Minibinder design against a Eubacteriales bis(5'-nucleosyl)-tetraphosphatase

The target is bis(5'-nucleosyl)-tetraphosphatase (symmetrical) from Eubacteriales, possibly one domain of it.

Target sequence: MTRDKMITRLKGKISATRLTHSFGVEYTAACLAMVHGEDVEKARIAGLLHDCAKGLPTKTKLEKARKHGLPVSKYEEKNPDMLHAKLGAYYARYKYDVVDQVILDAITYHTTGRPNMTLMDKIIFVADYIEPNRKMLPEMEEIRKEAFTDLDACVIHILKNTLDYLNRTTAEMDYMTQKTYDFYVVHNMEL

Starting binder sequence: MSAFSEEELRALAASSTATDPREAAYDLWTKASSFGSALSSLSGPEDLEVFRQLRRVFRDILSR

Backbone model:
């Protein structure tokens, strides 16, 4: 599928603000792939499409995940907006003709990460956090520089700040985010 | 300015004072992102040319 056709479909599925963010992630993921030695075109596509299911209403996300036979955790039942990543990978495959599992996995895990992320997973996770339209997050200039100079340090930095924020807000925490952080803290010398 | 040219990207890259190639890449990404709204307006057969231009400029930075 051409980039032009992907954008036309995205305009019908997500808000203008979300589309602007998606362009930021597309740009950033492509640049990180150039720097860190990943497939640039695959990173660009993963970034462009990562939020393609974000525009669905909260309860519709749950209904569609079940209809399509996607696994739904207890946390996701209580927080159906988290399903946008999993649904995004489903729609990238069946609505955007993406068959590459490296791309689909990066979309699936872009919100929380996962233990032992691939290079593509790390690129999309980081690009989503740092893209140029993001503002007003603690230490963002430092994190953006780390994304280019030490990707694994950047991943750990983002995970720490995300967990610190969730702890301060007393929000129920996604267990996968904590598992991702714990993996990288234990294995940081292997990153 | 509504679109990038490779000449403009190379000028942005040349303005970096960073000695480390990856810091210079961060500088280019930062400076070129101020034109990032142009990426959102790209369509048609030219829409991927800007990514090819970026790739060439990043390649040169990283080979320094």
């Amino acid at each position: 599928m051409t980039r032009d056709k992907m954008i036309t479909r995205l305009k019908g599925k997500i808000s203008a603000t979300r589309l602007t963010h998606s362009f930021g992630v597309e740009y950033t993921a492509a640049c990180l792939a150039m720097v860190h030695g990943e497939d640039v075109e695959k990173a660009r596509i993963a970034g462009l499409l990562h939020d393609c299911a974000k525009g669905l209403p909260t309860k519709t996300k749950l209904e569609k995940a079940r209809k399509h036979g996607l696994p739904v955790s207890k946390y996701e039942e209580k927080n159906p907006d988290m399903l946008h990543a999993k649904l995004g990978a489903y729609y990238a495959r069946y609505k955007y003709d993406v068959v590459d599992q490296v791309i689909l996995d990066a979309i699936t895990y872009h919100t929380t990460g996962r233990p032992n992320m691939t290079l593509m997973d790390k690129i999309i996770f980081v690009a989503d956090y740092i893209e140029p339209n993001r503002k007003m997050l603690p230490e963002m200039e430092e994190i953006r520089k780390e994304a280019f100079t030490d990707l694994d340090a950047c991943v750990i930095h983002i995970l720490k700040n995300t967990l610190d924020y969730l702890n301060r807000t007393t929000a129920e925490m996604d267990y996968m985010t904590q598992k991702t952080y714990d993996f990288y803290v234990v294995h940081n010398m292997e990153l | 300015m509504s679109a990038f040219s490779e000449e403009e990207l190379r000028a942005l890259a040349a303005s970096s004072t960073a000695t480390d190639p990856r810091e210079a890449a961060y500088d280019l990404w930062t400076k070129a992102s101020s034109f990032g709204s142009a990426l959102s307006s790209l369509s048609g057969p030219e829409d991927l040319e800007v990514f090819r231009q970026l790739r060439r400029v990043f390649r040169d930075i990283l080979s320094r």

All structures here, and all gains, losses and ties in binding, are computed rather than measured.

The Arg22Leu, Ser33Thr, Phe58Met, Leu62Asp form of the binder is predicted to grip the target far less tightly than the starting design, the initial reference. In the reference, binder Arg22, Phe58 and Leu62 all touch target Val35, and Ser33 lies against target Tyr27 and Pro132. The mutant cannot be placed reliably, so its contacts are unknown, though a charged aspartate beside the nonpolar Val35 is a plausible liability.

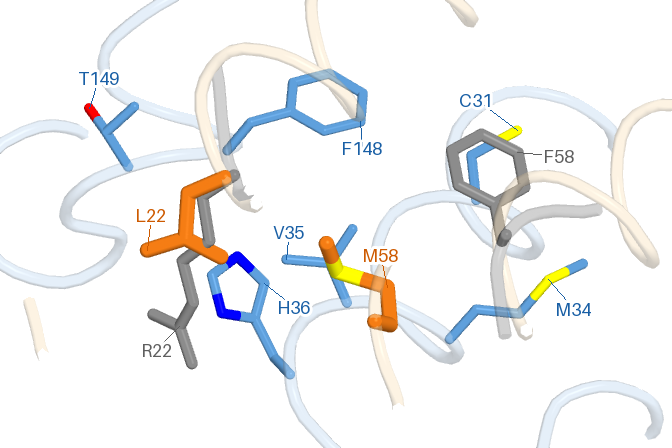
Arg22Leu and Phe58Met near target Met34, Val35 and Phe148, with old side chains gray, new ones orange and target residues blue. Each close-up shows one of several predicted models, with close polar atoms joined by dashes; the text counts only contacts that most of the models share.

Gly44Glu with Asp47Val on the binder puts predicted binding up against the reference. Gly44 only grazed target Asp4, whereas Glu44 lies along target Arg3 and hydrogen-bonds to its backbone. Val47 gives up the aspartate's salt bridge to Arg3 but stays in contact. Elsewhere, binder Arg22 gains a hydrogen bond to target His36, and Phe35 and Phe51 reach target Tyr27, while a few other contacts lapse. A snugger fit around Arg3 may outweigh the lost charge pair. This mutant becomes the reference.

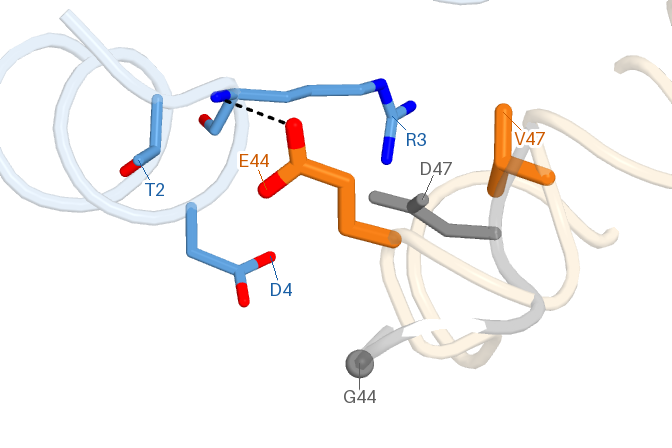
Gly44Glu and Asp47Val near target Thr2, Arg3 and Asp4, with the old binder laid onto the new pose.

The Glu44Trp, Phe51Leu variant is modelled as a worse binder than the reference. Trp44 touches target Arg3, Glu41 and Arg44 but loses the backbone hydrogen bond. Phe51 spanned target Tyr27, Ala30, Met34 and Arg44, of which the smaller leucine keeps only Met34. Either loss could contribute, and neither substitution is kept.

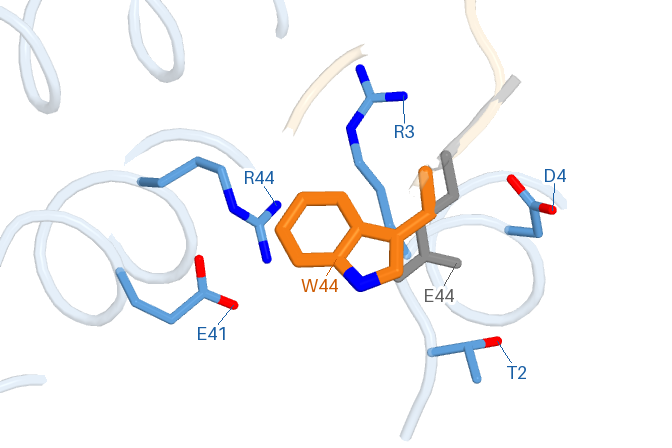
Glu44Trp near target Arg3, Glu41 and Arg44.

With Arg22His and Phe51Leu, the binder is expected to bind about as well as the reference, which stays. His22 keeps target Phe148 and Thr149 but loses Val35 and the hydrogen bond to target His36. Leu51 holds Met34 and Arg44. Since leucine is tolerated here, Glu44Trp looks the likelier cause of the previous drop.

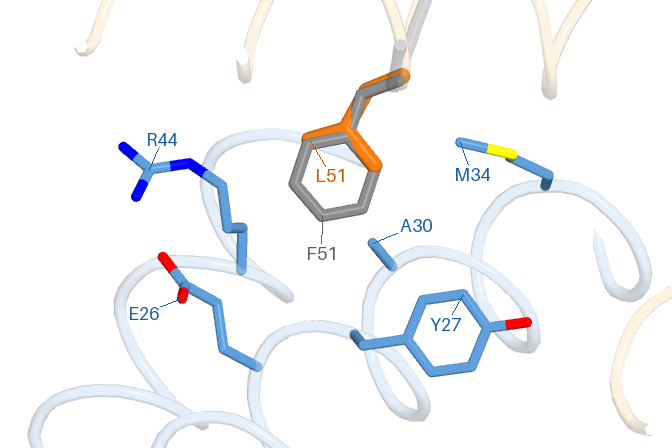
Phe51Leu near target Tyr27, Ala30, Met34 and Arg44.

In terms of predicted binding, combining Tyr26Ile, Leu39Glu, Leu54Gln and Leu62Ile is a large step backward. Ile26 keeps target Lys145 and Phe148 but no longer reaches Arg144. Leu39 lay against target Phe23 and Glu26, while Glu39 makes no lasting contact, perhaps repelled by that glutamate. Gln54 trades target Met34 for a hydrogen bond to Tyr27, and Ile62 stays on Val35. The loss of nonpolar contact probably outweighs the new bond.

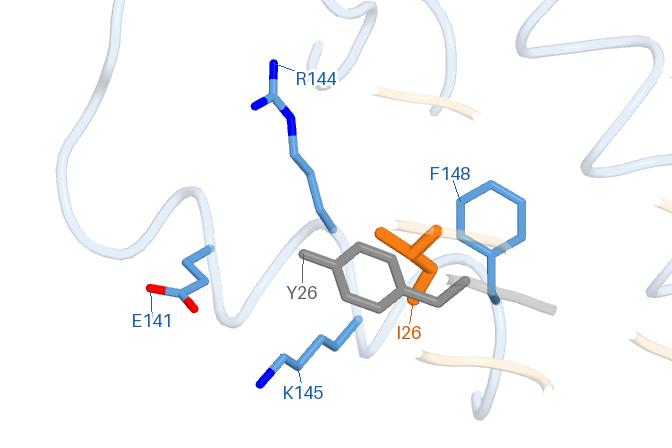
Tyr26Ile near target Arg144, Lys145 and Phe148.

The Asp20Gln, Trp29Tyr, Phe51Met, Arg55Glu form is predicted to grip the target about as tightly as the reference and is not adopted. Tyr29 loses the tryptophan's reach to target Ile130 and Arg144, but keeps Tyr27, Thr28, Cys31, Pro132 and Phe148, including the hydrogen bonds to Tyr27 and Thr28. Another aromatic ring with a polar group thus seems adequate. Met51 lets go of target Tyr27 and Glu55 of Val40, while position 20 remains peripheral.

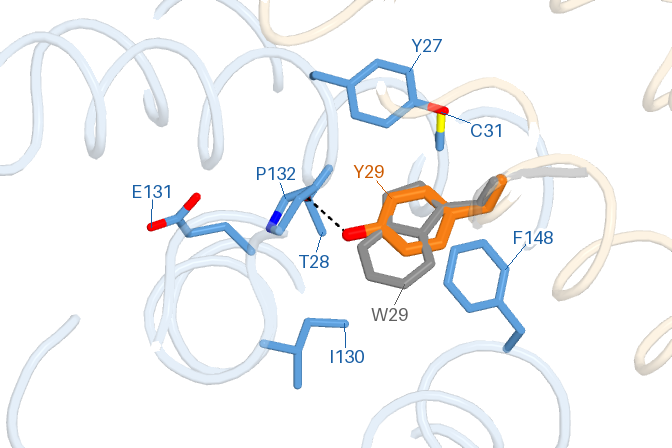
Trp29Tyr near target Tyr27, Thr28, Cys31, Ile130 and Pro132.

Ala25Met, Phe35Met, Glu44Lys and Phe58Met on the binder send computed binding sharply down. Met25 settles against target Val35 and Met35 stays on Tyr27, but Met58 loses Val35, as does the unchanged Leu62. Lys44 loses the backbone hydrogen bond and brings a positive charge next to target Arg3. Both ends of the binder's third helix appear to suffer.

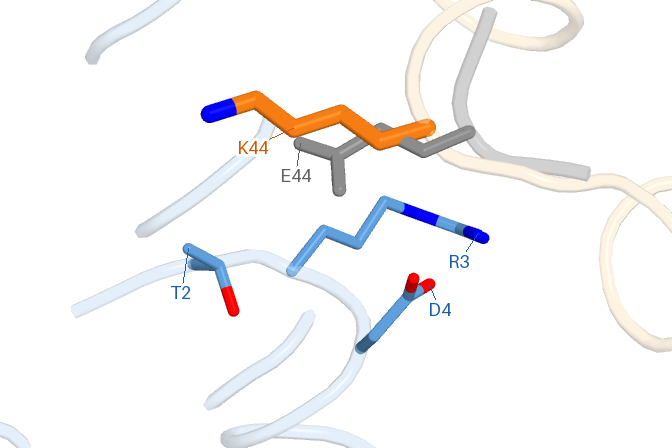
Glu44Lys near target Thr2, Arg3 and Asp4.

The Glu23Asp, Val47Asp variant is predicted to be a worse binder than the reference. The shorter Asp23 keeps the salt bridge to target Lys145 but no longer rests against it. Asp47 restores the original salt bridge to target Arg3, yet binder Glu44 loses its hold on that residue. The neighbouring acids may compete, so an added salt bridge need not be a net gain.

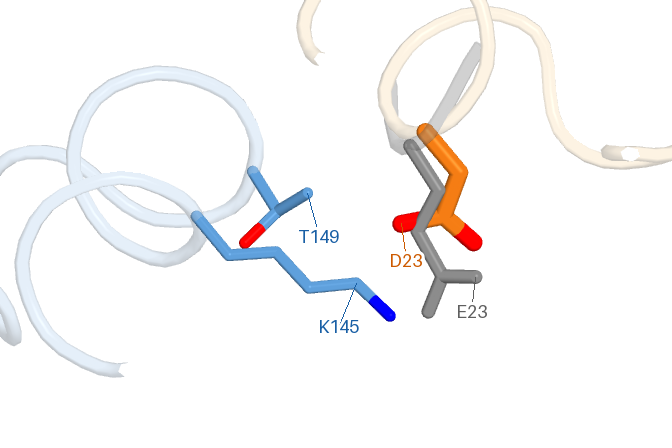
Glu23Asp near target Lys145 and Thr149.

With Ser40Ala, Glu44Gln, Phe51Met and Arg55Ser, the binder is modelled to bind much like the reference, which is retained. Gln44 preserves the hydrogen bond to the target Arg3 backbone, suggesting that this bond matters more than the negative charge. Ala40 still touches target Phe23. Met51 exchanges target Tyr27 for Val40, which Ser55 releases while staying on Met34.

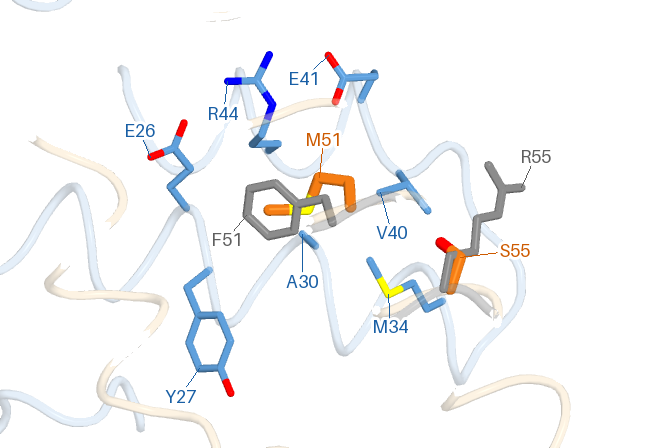
Phe51Met and Arg55Ser near target Ala30, Met34, Val40 and Arg44.

For predicted binding, the set Glu23Met, Leu48Phe, Arg55Gln and Phe58Ile is a major setback. Met23 touches target Lys145 and Thr149 but cannot form the salt bridge. Ile58 falls short of target Val35, and Gln55 of Val40. Phe48 gains contact with target Arg3 and Arg44, evidently without compensating. Position 55 has tolerated other residues, so the substitutions at 23 and 58 are stronger suspects.

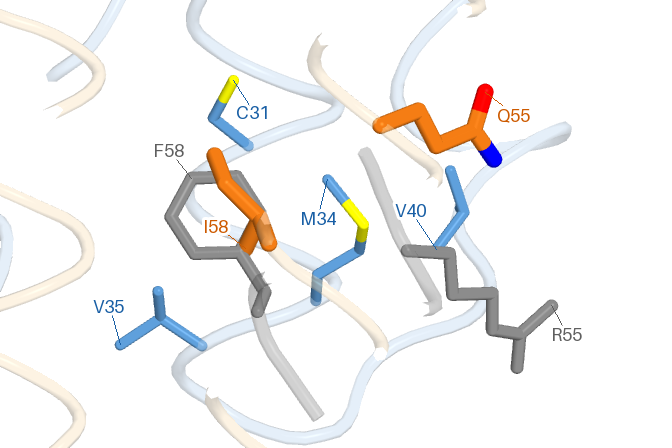
Phe58Ile and Arg55Gln near target Cys31, Met34, Val35 and Val40.

The Asp20Ser, Arg22Lys, Leu28Phe, Phe58Trp form is expected to grip the target much less tightly. Lys22 keeps only target Thr149, losing Val35, His36 and Phe148, and neither Ser20 nor Phe28 engages the target consistently. Trp58 touches target Cys31, Met34 and Val35 just as phenylalanine did. Its bulk may fit poorly, but the contacts do not establish that.

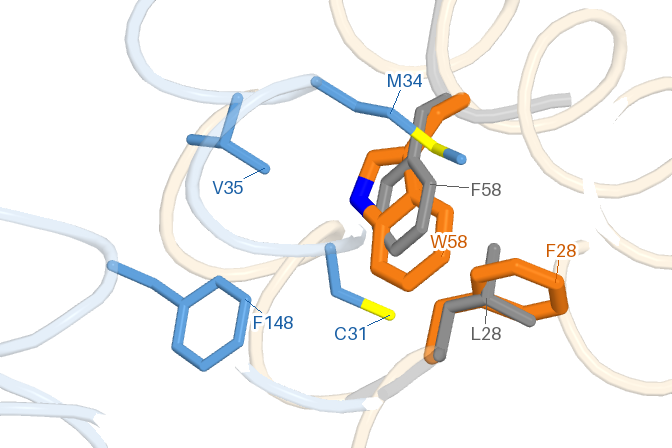
Phe58Trp and Leu28Phe near target Cys31, Met34, Val35 and Phe148.

Leu48Ile with Leu54Gln on the binder brings predicted binding down. Leu48 only brushed target Glu41 and Arg44, and Ile48 has no stable contact. Gln54 stays on target Met34, where a polar amide is probably a poorer partner than leucine. Farther away, binder Arg22 and Ser33 lose their hydrogen bonds to target His36 and Tyr27.

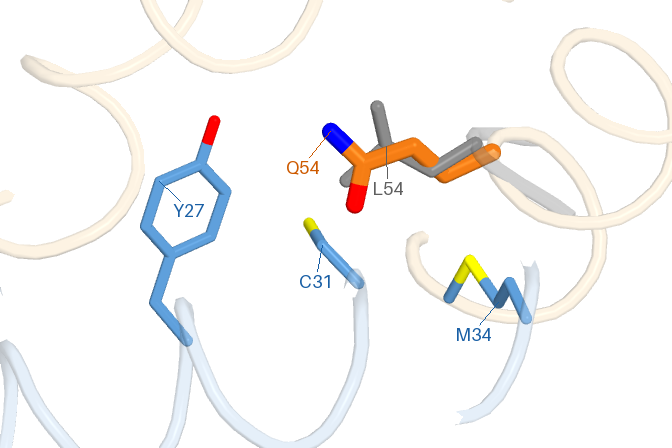
Leu54Gln near target Tyr27, Cys31 and Met34.

The Arg22Tyr, Ser40Asp, Phe51Met, Phe58Asp variant is computed to be a far worse binder than the reference. No dependable bound structure emerges. Met51 was tolerated earlier, so suspicion falls on the other substitutions, especially Asp58, which would put a charge where phenylalanine covered target Cys31, Met34 and Val35.

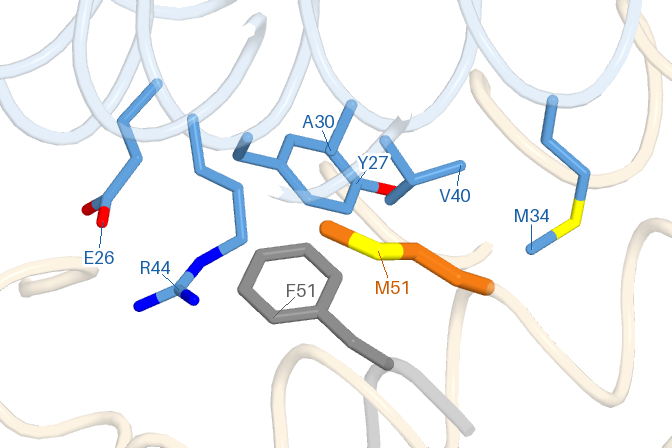
Phe51Met near target Tyr27, Ala30, Met34 and Arg44.

With Ala3Asn, Gly36His, Ala38Glu and Ser43Pro, the binder is predicted to bind the target more tightly. Gly36 scarcely reached target Phe23 and Tyr27. The histidine lies against both, extends to Gly24, Pro132 and Asn133, and hydrogen-bonds to Asn133. Positions 3, 38 and 43 make no persistent contact before or after. Filling the space beside the glycine is the likeliest explanation, although the other substitutions could help through the binder's fold. All four are carried into the new reference.

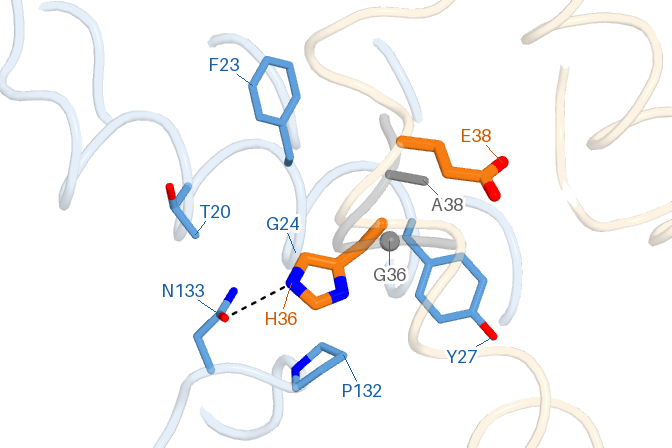
Gly36His and Ala38Glu near target Phe23, Tyr27, Pro132 and Asn133.

In terms of modelled binding, Asp20Tyr, Arg22Ser, Trp29Leu and His36Thr together are a long step backward, and the mutant's placement is uncertain. Smaller side chains replace binder Arg22, Trp29 and His36, which together reached from target Phe23 to Thr149. Leucine also lacks a side-chain group to hydrogen-bond with target Thr28. The individual costs cannot be separated.

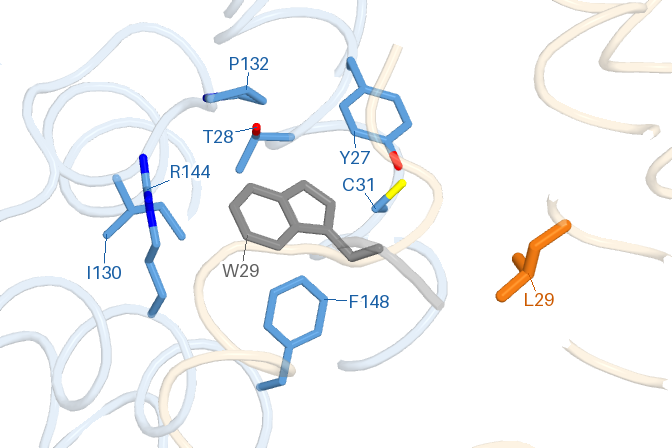
Trp29Leu near target Tyr27, Thr28, Cys31 and Phe148, with the variant laid onto the earlier design's pose.

The best design overall carries Ala3Asn, Gly36His, Ala38Glu, Ser43Pro, Gly44Glu and Asp47Val. It is predicted to bind far better than the start, with a confidently modelled interface.

Final binder sequence: MSNFSEEELRALAASSTATDPREAAYDLWTKASSFHSELSSLPEPEVLEVFRQLRRVFRDILSR

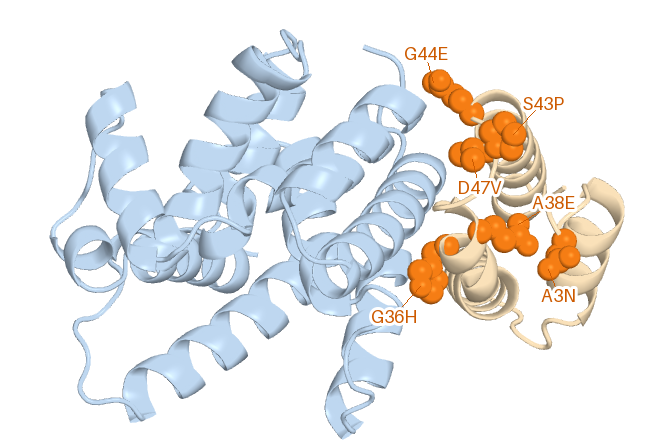
The final complex, with the target pale blue, the binder pale orange and side chains that differ from the start as orange spheres.

The predictions favor a largely nonpolar, aromatic interface edged with hydrogen bonds, though every mutant combined substitutions and single-position preferences are inferences. On the binder's second helix, they favor tryptophan or tyrosine at 29 between target Tyr27, Thr28, Pro132 and Phe148, and histidine at 36 reaching Asn133. They also support keeping Glu23 by target Lys145, Tyr26 by Arg144 and Phe148, and Leu39 by Phe23. At binder position 22, arginine or histidine serves.

On the third helix, the predictions favor glutamate or glutamine at 44 to bond with the target Arg3 backbone, and valine at 47. Target Asp4 lies close to Glu44, so more negative charge there could be costly. The target patch of Cys31, Met34 and Val35 appears to want Phe58, flanked by nonpolar residues at 54 and 62. Binder position 51 accepts phenylalanine, methionine or leucine, and 20 and 55 seem permissive.

The predictions argue against replacing Phe58, since every mutant that did so fared far worse. They also discourage polar or charged residues at binder positions 39, 54 and 62, tryptophan or lysine at 44, and shrinking the side chains at 22, 29 and 36 together.